Interviewer: The target is an ImmA/IrrE family metallo-endopeptidase from Eubacteriales: MNSDVTIIQSRFHYTEKAYVPNTSNIVVIIDELIKLMEPYFHKQAPTFRLINDIRFEHPETASTYDKIHICCMDTSWSQIAYQFSHEFCHLLIGNPVPQKMRWFEESICELSSLFFMEQLAIVWAKSGILGHPEYAGSFISYCDNRMNSVSNLQNLLDVSDPSSNIWVHAVSECYDRNFNLQIAKLLLPIFRKYPALWETVPLLSRLPEDERSLTRYLSYWSILSGESFRQPFVELAETLHCSI

The starting binder is a nanobody, numbered sequentially along its chain: QVQLVESGGGSVQAGGSLRLSCAASGYTLGTYYVGWFRQAPGKEREGVAALFWSIDKIYYADSVKGRFTVSLDNAKNTVYLQMNSLKPEDTALYYCAALKGDGGGGGNPDELYYWGQGTQVTVSA

In silico complex, binder last:
């Protein structure tokens, strides 16, 4: 079959760029993730287009914030969930993040995949979605494999120092996927402890363009988020070697 | 070859207890994901308990939470499902499944897990 397949949902319009059997399974997974993620962010995304094409080199959220690209086989349910959770996090932020913090946005979006696949696994285990309640284990294993594919960041990494090679690298190479995943691994325990932090993530787009250090950005993010988030932000900052 | 064998099923009056076992050979049960599942006649298979060893979490279906508990005996390579306060609606064929070491990402979902043959539990009113 040479035609595109299109499925219209209330929340998104799905297009498959090559014939793939069981495209309805992809839509079910995406619906579950939207239902799962939006409450954490306290935000509803506008209607968007979702395009799946296995020929794409990588997934992407359009700079217009109305389209997501993924590149998955229809049987790769964990890969679908991982890619979509990352890209949907960009969409839920919904506005450009300051250039010096683009690497941090990418890291938070990697974290979104790790965190929400854990939550998806829990829901899946209880409900038997798509008739395969056992698949819950596969979401966790996929994340474990991703996290094990990169080394842990050590206390010697100094992303908090604006003169450091690590900070300069982060700012100039915001799409270093291994680095972004290393940061996501470091933050995952904090977001597990304080899942309310997800509602503050869209505020990343309201940070000033030109702060001088990560510490300054995190302080501003904490202030924007409000006093009730002070303790979570102190712990988050300490994890990144920042004192706020 | 990997084998999962369930045992401990039987008939019991409502309010009673049973302990199911899932013994494995050729596979170490405390390594990856293990789950308990059940299927009643005319119904779809449903999850009962999910054991996510890598994140040190165990989750129970809402219908069994507080009544069922799981445990692992590493020396016997056996996972147990202790079922207390049994109800007629708990009547089902109970299975265990374990994730193959490959973990995920792709492939037919039916081929990602080892399954036992099941053990019948019947709860009379």
């Amino acid at each position: 079959m040479n035609s595109d397949v299109t499925i219209i949902q209330s929340r998104f319009h799905y297009t498959e760029k090559a014939y793939v059997p069981n495209t309805s399974n992809i839509v079910v997974i995406i619906d579950e993730l939207i239902k799962l993620m939006e409450p954490y962010f306290h935000k509803q995304a506008p209607t968007f287009r979702l395009i799946n094409d296995i020929r794409f080199e990588h997934p992407e959220t359009a700079s217009t914030y109305d389209k997501i690209h993924i590149c998955c086989m229809d049987t790769s349910w964990s890969q679908i969930a991982y890619q979509f959770s990352h890209e949907f996090c960009h969409l839920l932020i919904g506005n450009p993040v300051p250039q010096k913090m683009r690497w941090f946005e990418e890291s938070i979006c990697e974290l979104s995949s790790l965190f929400f696949m854990e939550q998806l696994a829990i829901v899946w285990a209880k409900s038997g979605i798509l008739g395969h309640p056992e698949y819950a284990g596969s979401f966790i294993s996929y994340c474990d494999n991703r996290m094990n594919s990169v080394s842990n960041l050590q206390n010697l990494l100094d992303v908090s120092d604006p003169s450091s090679n690590i900070w300069v690298h982060a700012v100039s190479e915001c799409y270093d996927r291994n680095f972004n995943l290393q940061i996501a691994k470091l933050l995952l325990p904090i977001f597990r402890k304080y899942p309310a932090l997800w509602e503050t993530v869209p505020l990343l787009s309201r940070l000033p363009e030109d702060e001088r250090s990560l510490t300054r950005y995190l302080s501003y993010w904490s202030i924007l988020s409000g006093e009730s988030f002070r303790q979570p932000f102190v712990e988050l900052a300490e994890t990144l070697h920042c004192s706020i | 070859q990997v084998q999962l064998v369930e045992s401990g099923g039987g008939s019991v009056q409502a309010g009673g207890s049973l302990r199911l076992s899932c013994a494995a050979s050729g596979y170490t049960l405390g390594t990856y994901y293990v789950g308990w599942f059940r299927q009643a006649p005319g119904k779809e298979r449903e999850g009962v308990a999910a054991l996510f060893w890598s994140i040190d979490k165990i989750y129970y279906a809402d219908s069994v939470k507080g009544r069922f508990t799981v445990s692992l005996d590493n020396a016997k390579n056996t996972v147990y499902l202790q079922m207390n306060s049994l109800k007629p609606e708990d009547t089902a064929l109970y299975y265990c499944a374990a994730l193959k070491g490959d973990g995920g990402g792709g492939g037919n979902p039916d081929e990602l897990y080892y399954w036992g043959q099941g053990t019948q539990v019947t709860v009379s009113a």

Designer: Every structure and effect described here rests on a computer's prediction and rating of the interface, not on measurement.

Interviewer: What happens with F52I and G106S in the binder?

Designer: F52, in CDR2, rests against target A121, A136 and I140, while G106, in CDR3, grazes target T75 and S76. The variant is predicted to bind far more weakly and cannot be placed reliably. Isoleucine may cover that nonpolar patch less well than a ring, though either replacement could be responsible.

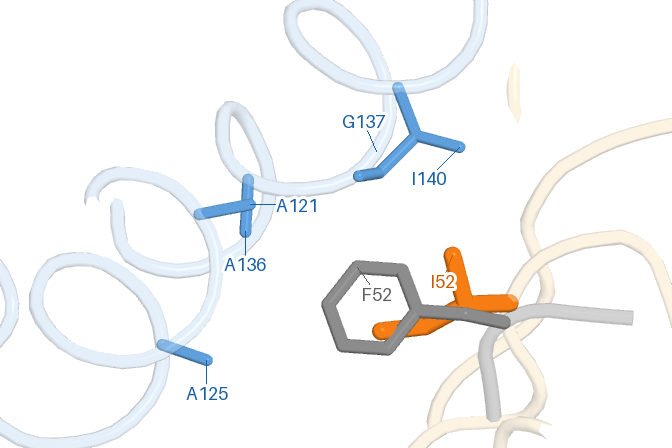
F52I near target A121, A136 and I140, with the old side chain gray, the new one orange and target residues blue. Dashes in these pictures mark polar contacts in a single prediction; only those that persist from model to model count as bonds in the text.

Interviewer: And G103W, in CDR3?

Designer: The glycine's backbone hydrogen-bonds to target S141. This variant is predicted to bind more weakly. Tryptophan loses that bond and only brushes target S138 and N145, perhaps because its bulk shifts the loop.

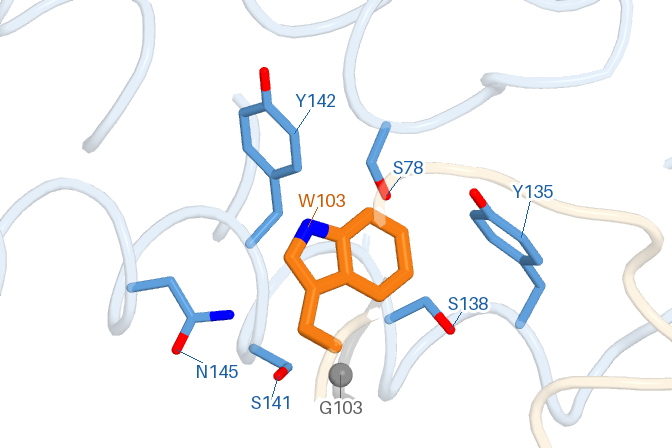
G103W beside target S138, S141 and N145.

Interviewer: What about its neighbor, D102T?

Designer: D102 makes glancing contact with target N145. Predicted binding is essentially unchanged, and the replacement is not kept. Threonine just reaches target S141 and N145, suggesting that neither side chain contributes much.

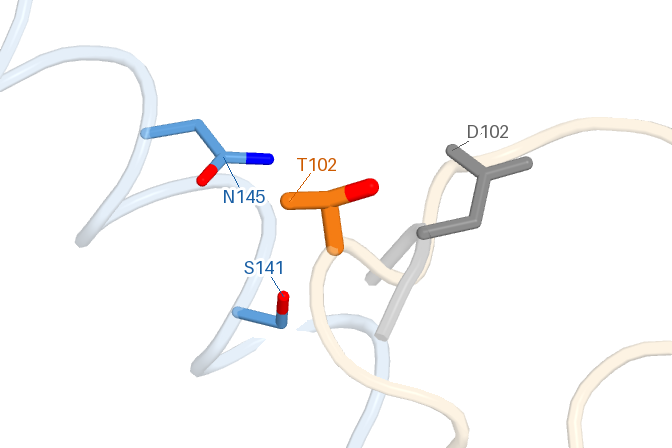
D102T with target S141 and N145.

Interviewer: How does Y113K fare?

Designer: This CDR3 tyrosine lies against target E134 and Y135, and hydrogen-bonds to target S138 and the backbones of E134 and S138. With lysine, the nanobody is predicted to bind much more weakly, and its position is uncertain. A flexible, charged chain probably cannot reproduce that combination of ring packing and hydrogen bonding.

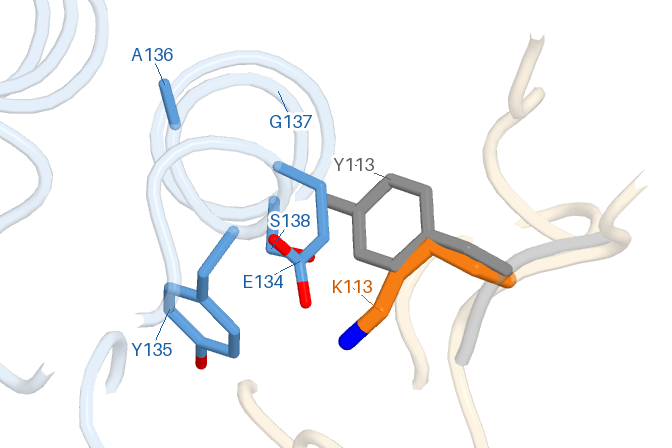
Y113K near target E134, Y135 and S138.

Interviewer: What comes of F52N with G107R?

Designer: F52 covers the target's nonpolar patch around I140, and G107, in CDR3, skims target T75. The pair is predicted to bind far more weakly, with no dependable pose. Small, polar asparagine seems ill-suited to that patch, but the arginine could also contribute.

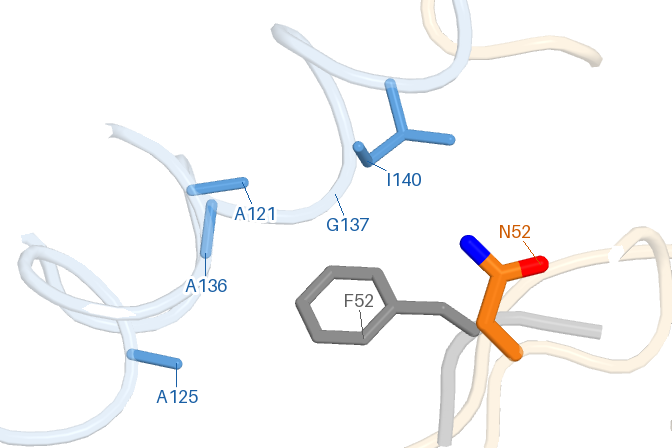
F52N laid onto the earlier design's pose, near target A121, A136 and I140.

Interviewer: And Y33R together with S54T?

Designer: Y33, in CDR1, sits against target E134 and G137, while S54, in CDR2, hydrogen-bonds to target D144. This variant is predicted to bind much more weakly, and its contacts cannot be trusted. Target G137 has no side chain, so its exposed backbone may favor a flat ring, although this pair cannot separate the two replacements.

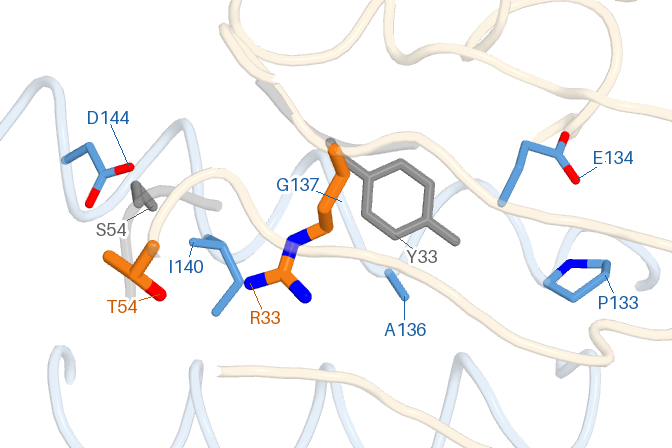
Y33R and S54T superimposed on the earlier design's pose, with target E134, G137 and D144.

Interviewer: What do D102F and P109K do in CDR3?

Designer: D102 grazes target N145, while P109 nestles against target W77, H132 and Y135. The variant is predicted to bind far more weakly. Neither new residue keeps a consistent contact. Compact proline suits aromatic surfaces, so losing it is a plausible cause, though phenylalanine may share the blame.

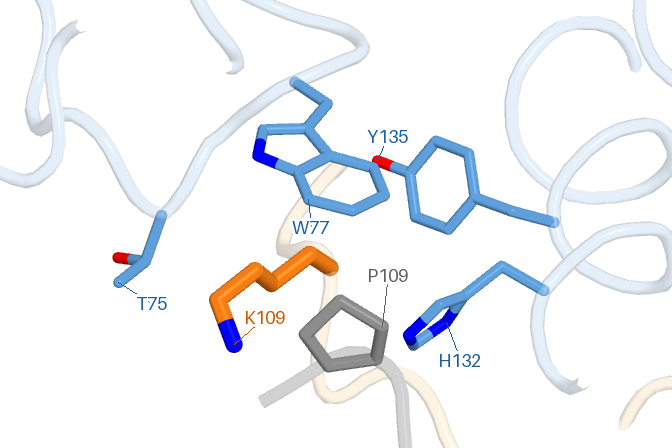
P109K beside target W77, H132 and Y135.

Interviewer: How about Y33K with G107A?

Designer: Y33 meets target E134 and G137, and G107 lightly touches target T75. Predicted binding is much weaker, with no convincing arrangement of the complex. The missing ring may matter, or alanine may restrict the glycine-rich loop.

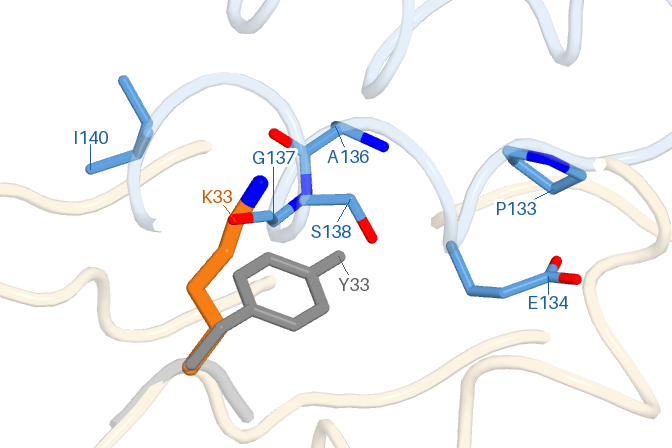
Y33K laid onto the earlier design's pose, near target E134 and G137.

Interviewer: And P109T plus Y113T?

Designer: P109 contacts the target's aromatic cluster, and Y113 bonds to target E134 and S138. This variant is predicted to bind far more weakly, leaving its placement unresolved. Both original residues lean on target Y135, so the threonines probably undermine adjoining parts of one surface.

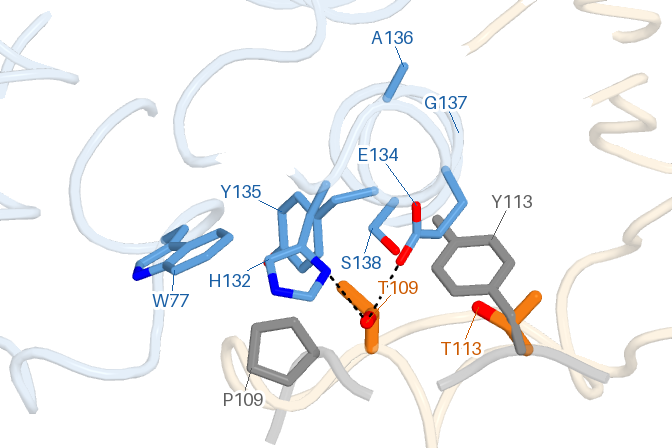
P109T and Y113T with target W77, H132, E134, Y135 and S138.

Interviewer: What about L112I and Y113W?

Designer: Both original CDR3 residues touch target Y135, and Y113 adds its hydrogen bonds. The nanobody is predicted to bind much more weakly, without a reliable pose. Similar chemistry may not suffice where shape matters: isoleucine branches closer to the backbone, and tryptophan is larger than tyrosine and lacks its hydroxyl.

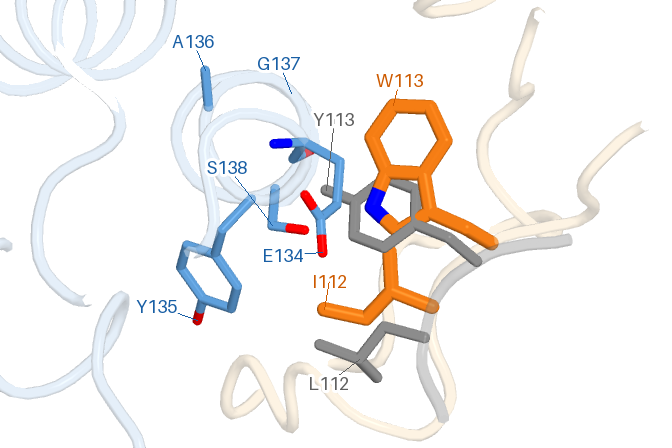
L112I and Y113W near target E134, Y135 and S138.

Interviewer: What does Y32K do in CDR1?

Designer: Y32 has no lasting contact with the target. The variant is predicted to bind more tightly and replaces the starting sequence as the best design so far. Lysine makes no consistent contact either, so the contacts do not explain the gain.

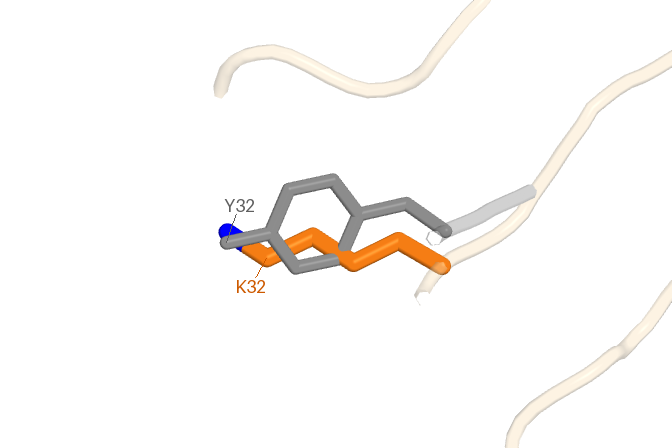
Y32K, with no target residue close enough to be drawn.

Interviewer: Building on that, what about S54L and G106L?

Designer: S54 hydrogen-bonds to target D144, and G106 brushes target T75 and S76. This variant is predicted to bind more tightly, so both replacements stay. L54 lies against target I140, S141 and D144, while L106 skims target T75, S76 and Q79. Binder P109 trades target H132 for T75, and binder D110 gains a hydrogen bond to that histidine. Broader packing may outweigh the serine's lost bond, but neither leucine can be credited alone.

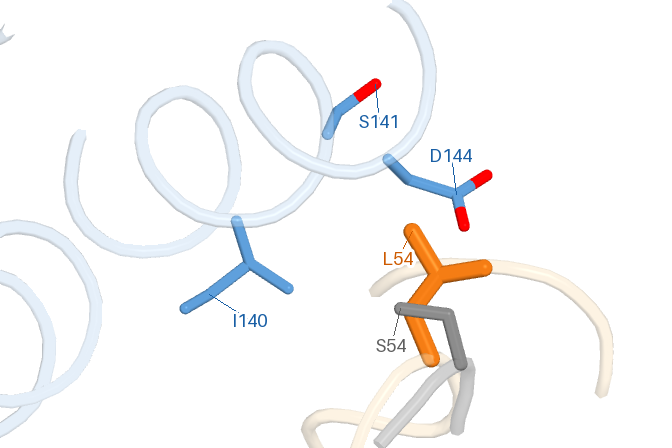
S54L beside target I140, S141 and D144.

Interviewer: And adding W53L and K57R in CDR2?

Designer: Neither original residue steadily touches the target. The variant is predicted to bind more tightly than the best design so far, and both are carried forward. L53 still lacks a steady contact, but R57 rests on target I122. Binder F52 exchanges target A121 for I122, binder Y59 moves from target I122 to A125 and K126, and binder D102 loses a backbone hydrogen bond to target N145. Arginine's long chain and flat tip may help the loop settle against this helix, though L53 could also matter.

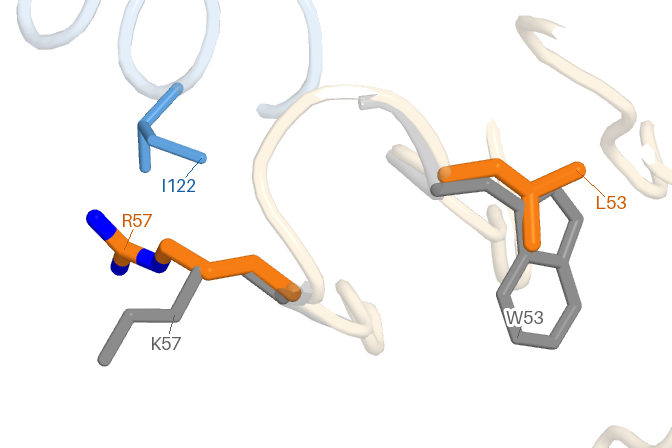
K57R and W53L with target I122.

Interviewer: What happens with I55K and P109H?

Designer: I55, in CDR2, contacts target I140, and P109 now sits against target T75, W77 and Y135. The variant is predicted to bind far more weakly, with no trustworthy pose, and is dropped. A charge beside nonpolar I140, the loss of proline's rigidity, or both could explain it.

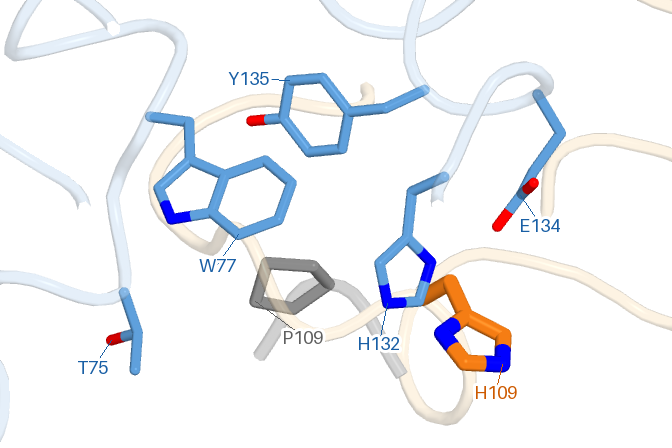
P109H superimposed on the earlier design's pose, near target T75, W77 and Y135.

Interviewer: And Y33R alone?

Designer: In the best design so far, Y33 lies on target G137. With arginine, it is predicted to bind much more weakly and cannot be positioned with confidence, so tyrosine stays. Here the replacement is isolated. Together with the earlier arginine and lysine variants, it suggests that positive charge cannot substitute for the ring, even near acidic target E134.

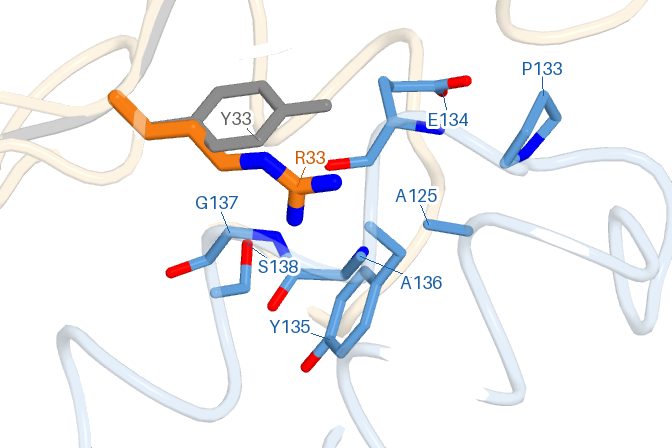
Y33R laid onto the earlier design's pose, near target E134 and G137.

Interviewer: Which design is best overall?

Designer: The one carrying Y32K, W53L, S54L, K57R and G106L: QVQLVESGGGSVQAGGSLRLSCAASGYTLGTKYVGWFRQAPGKEREGVAALFLLIDRIYYADSVKGRFTVSLDNAKNTVYLQMNSLKPEDTALYYCAALKGDGGGLGNPDELYYWGQGTQVTVSA

It is predicted to bind far more tightly than the start. In its confidently modelled interface, K32 now hydrogen-bonds to target S141, and L106 fits against target Q79 and Y142.

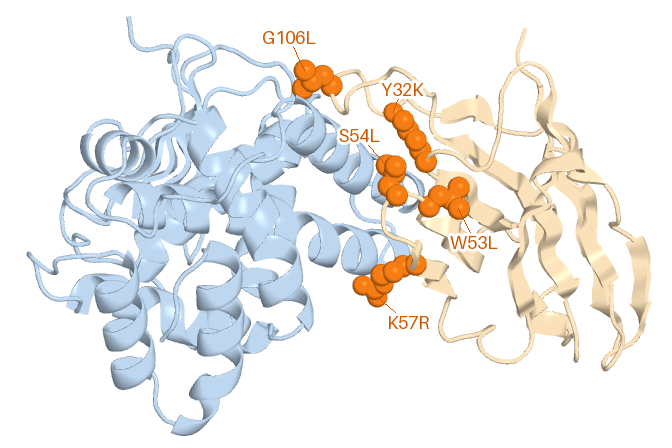
The whole final complex, with the target pale blue, the binder pale orange and side chains that differ from the start as orange spheres.

Interviewer: So what does this target want from a binder?

Designer: The predictions favor aromatic and nonpolar side chains along the target's helical stretch from P133 to D144. The clearest cases are binder Y33, for its ring, and Y113, for its ring and hydrogen bonds, with glycine also preferred over tryptophan at 103. Paired replacements point less directly to keeping aromatic F52, nonpolar I55 and L112, and compact P109. Binder framework residues F37 and W115 also contact this stretch but are untested.

Around that core, the predictions favor lysine at binder position 32, leucines at 54 and 106 together, and L53 with R57. They argue against trading the binder's contacting rings for charged or small polar side chains.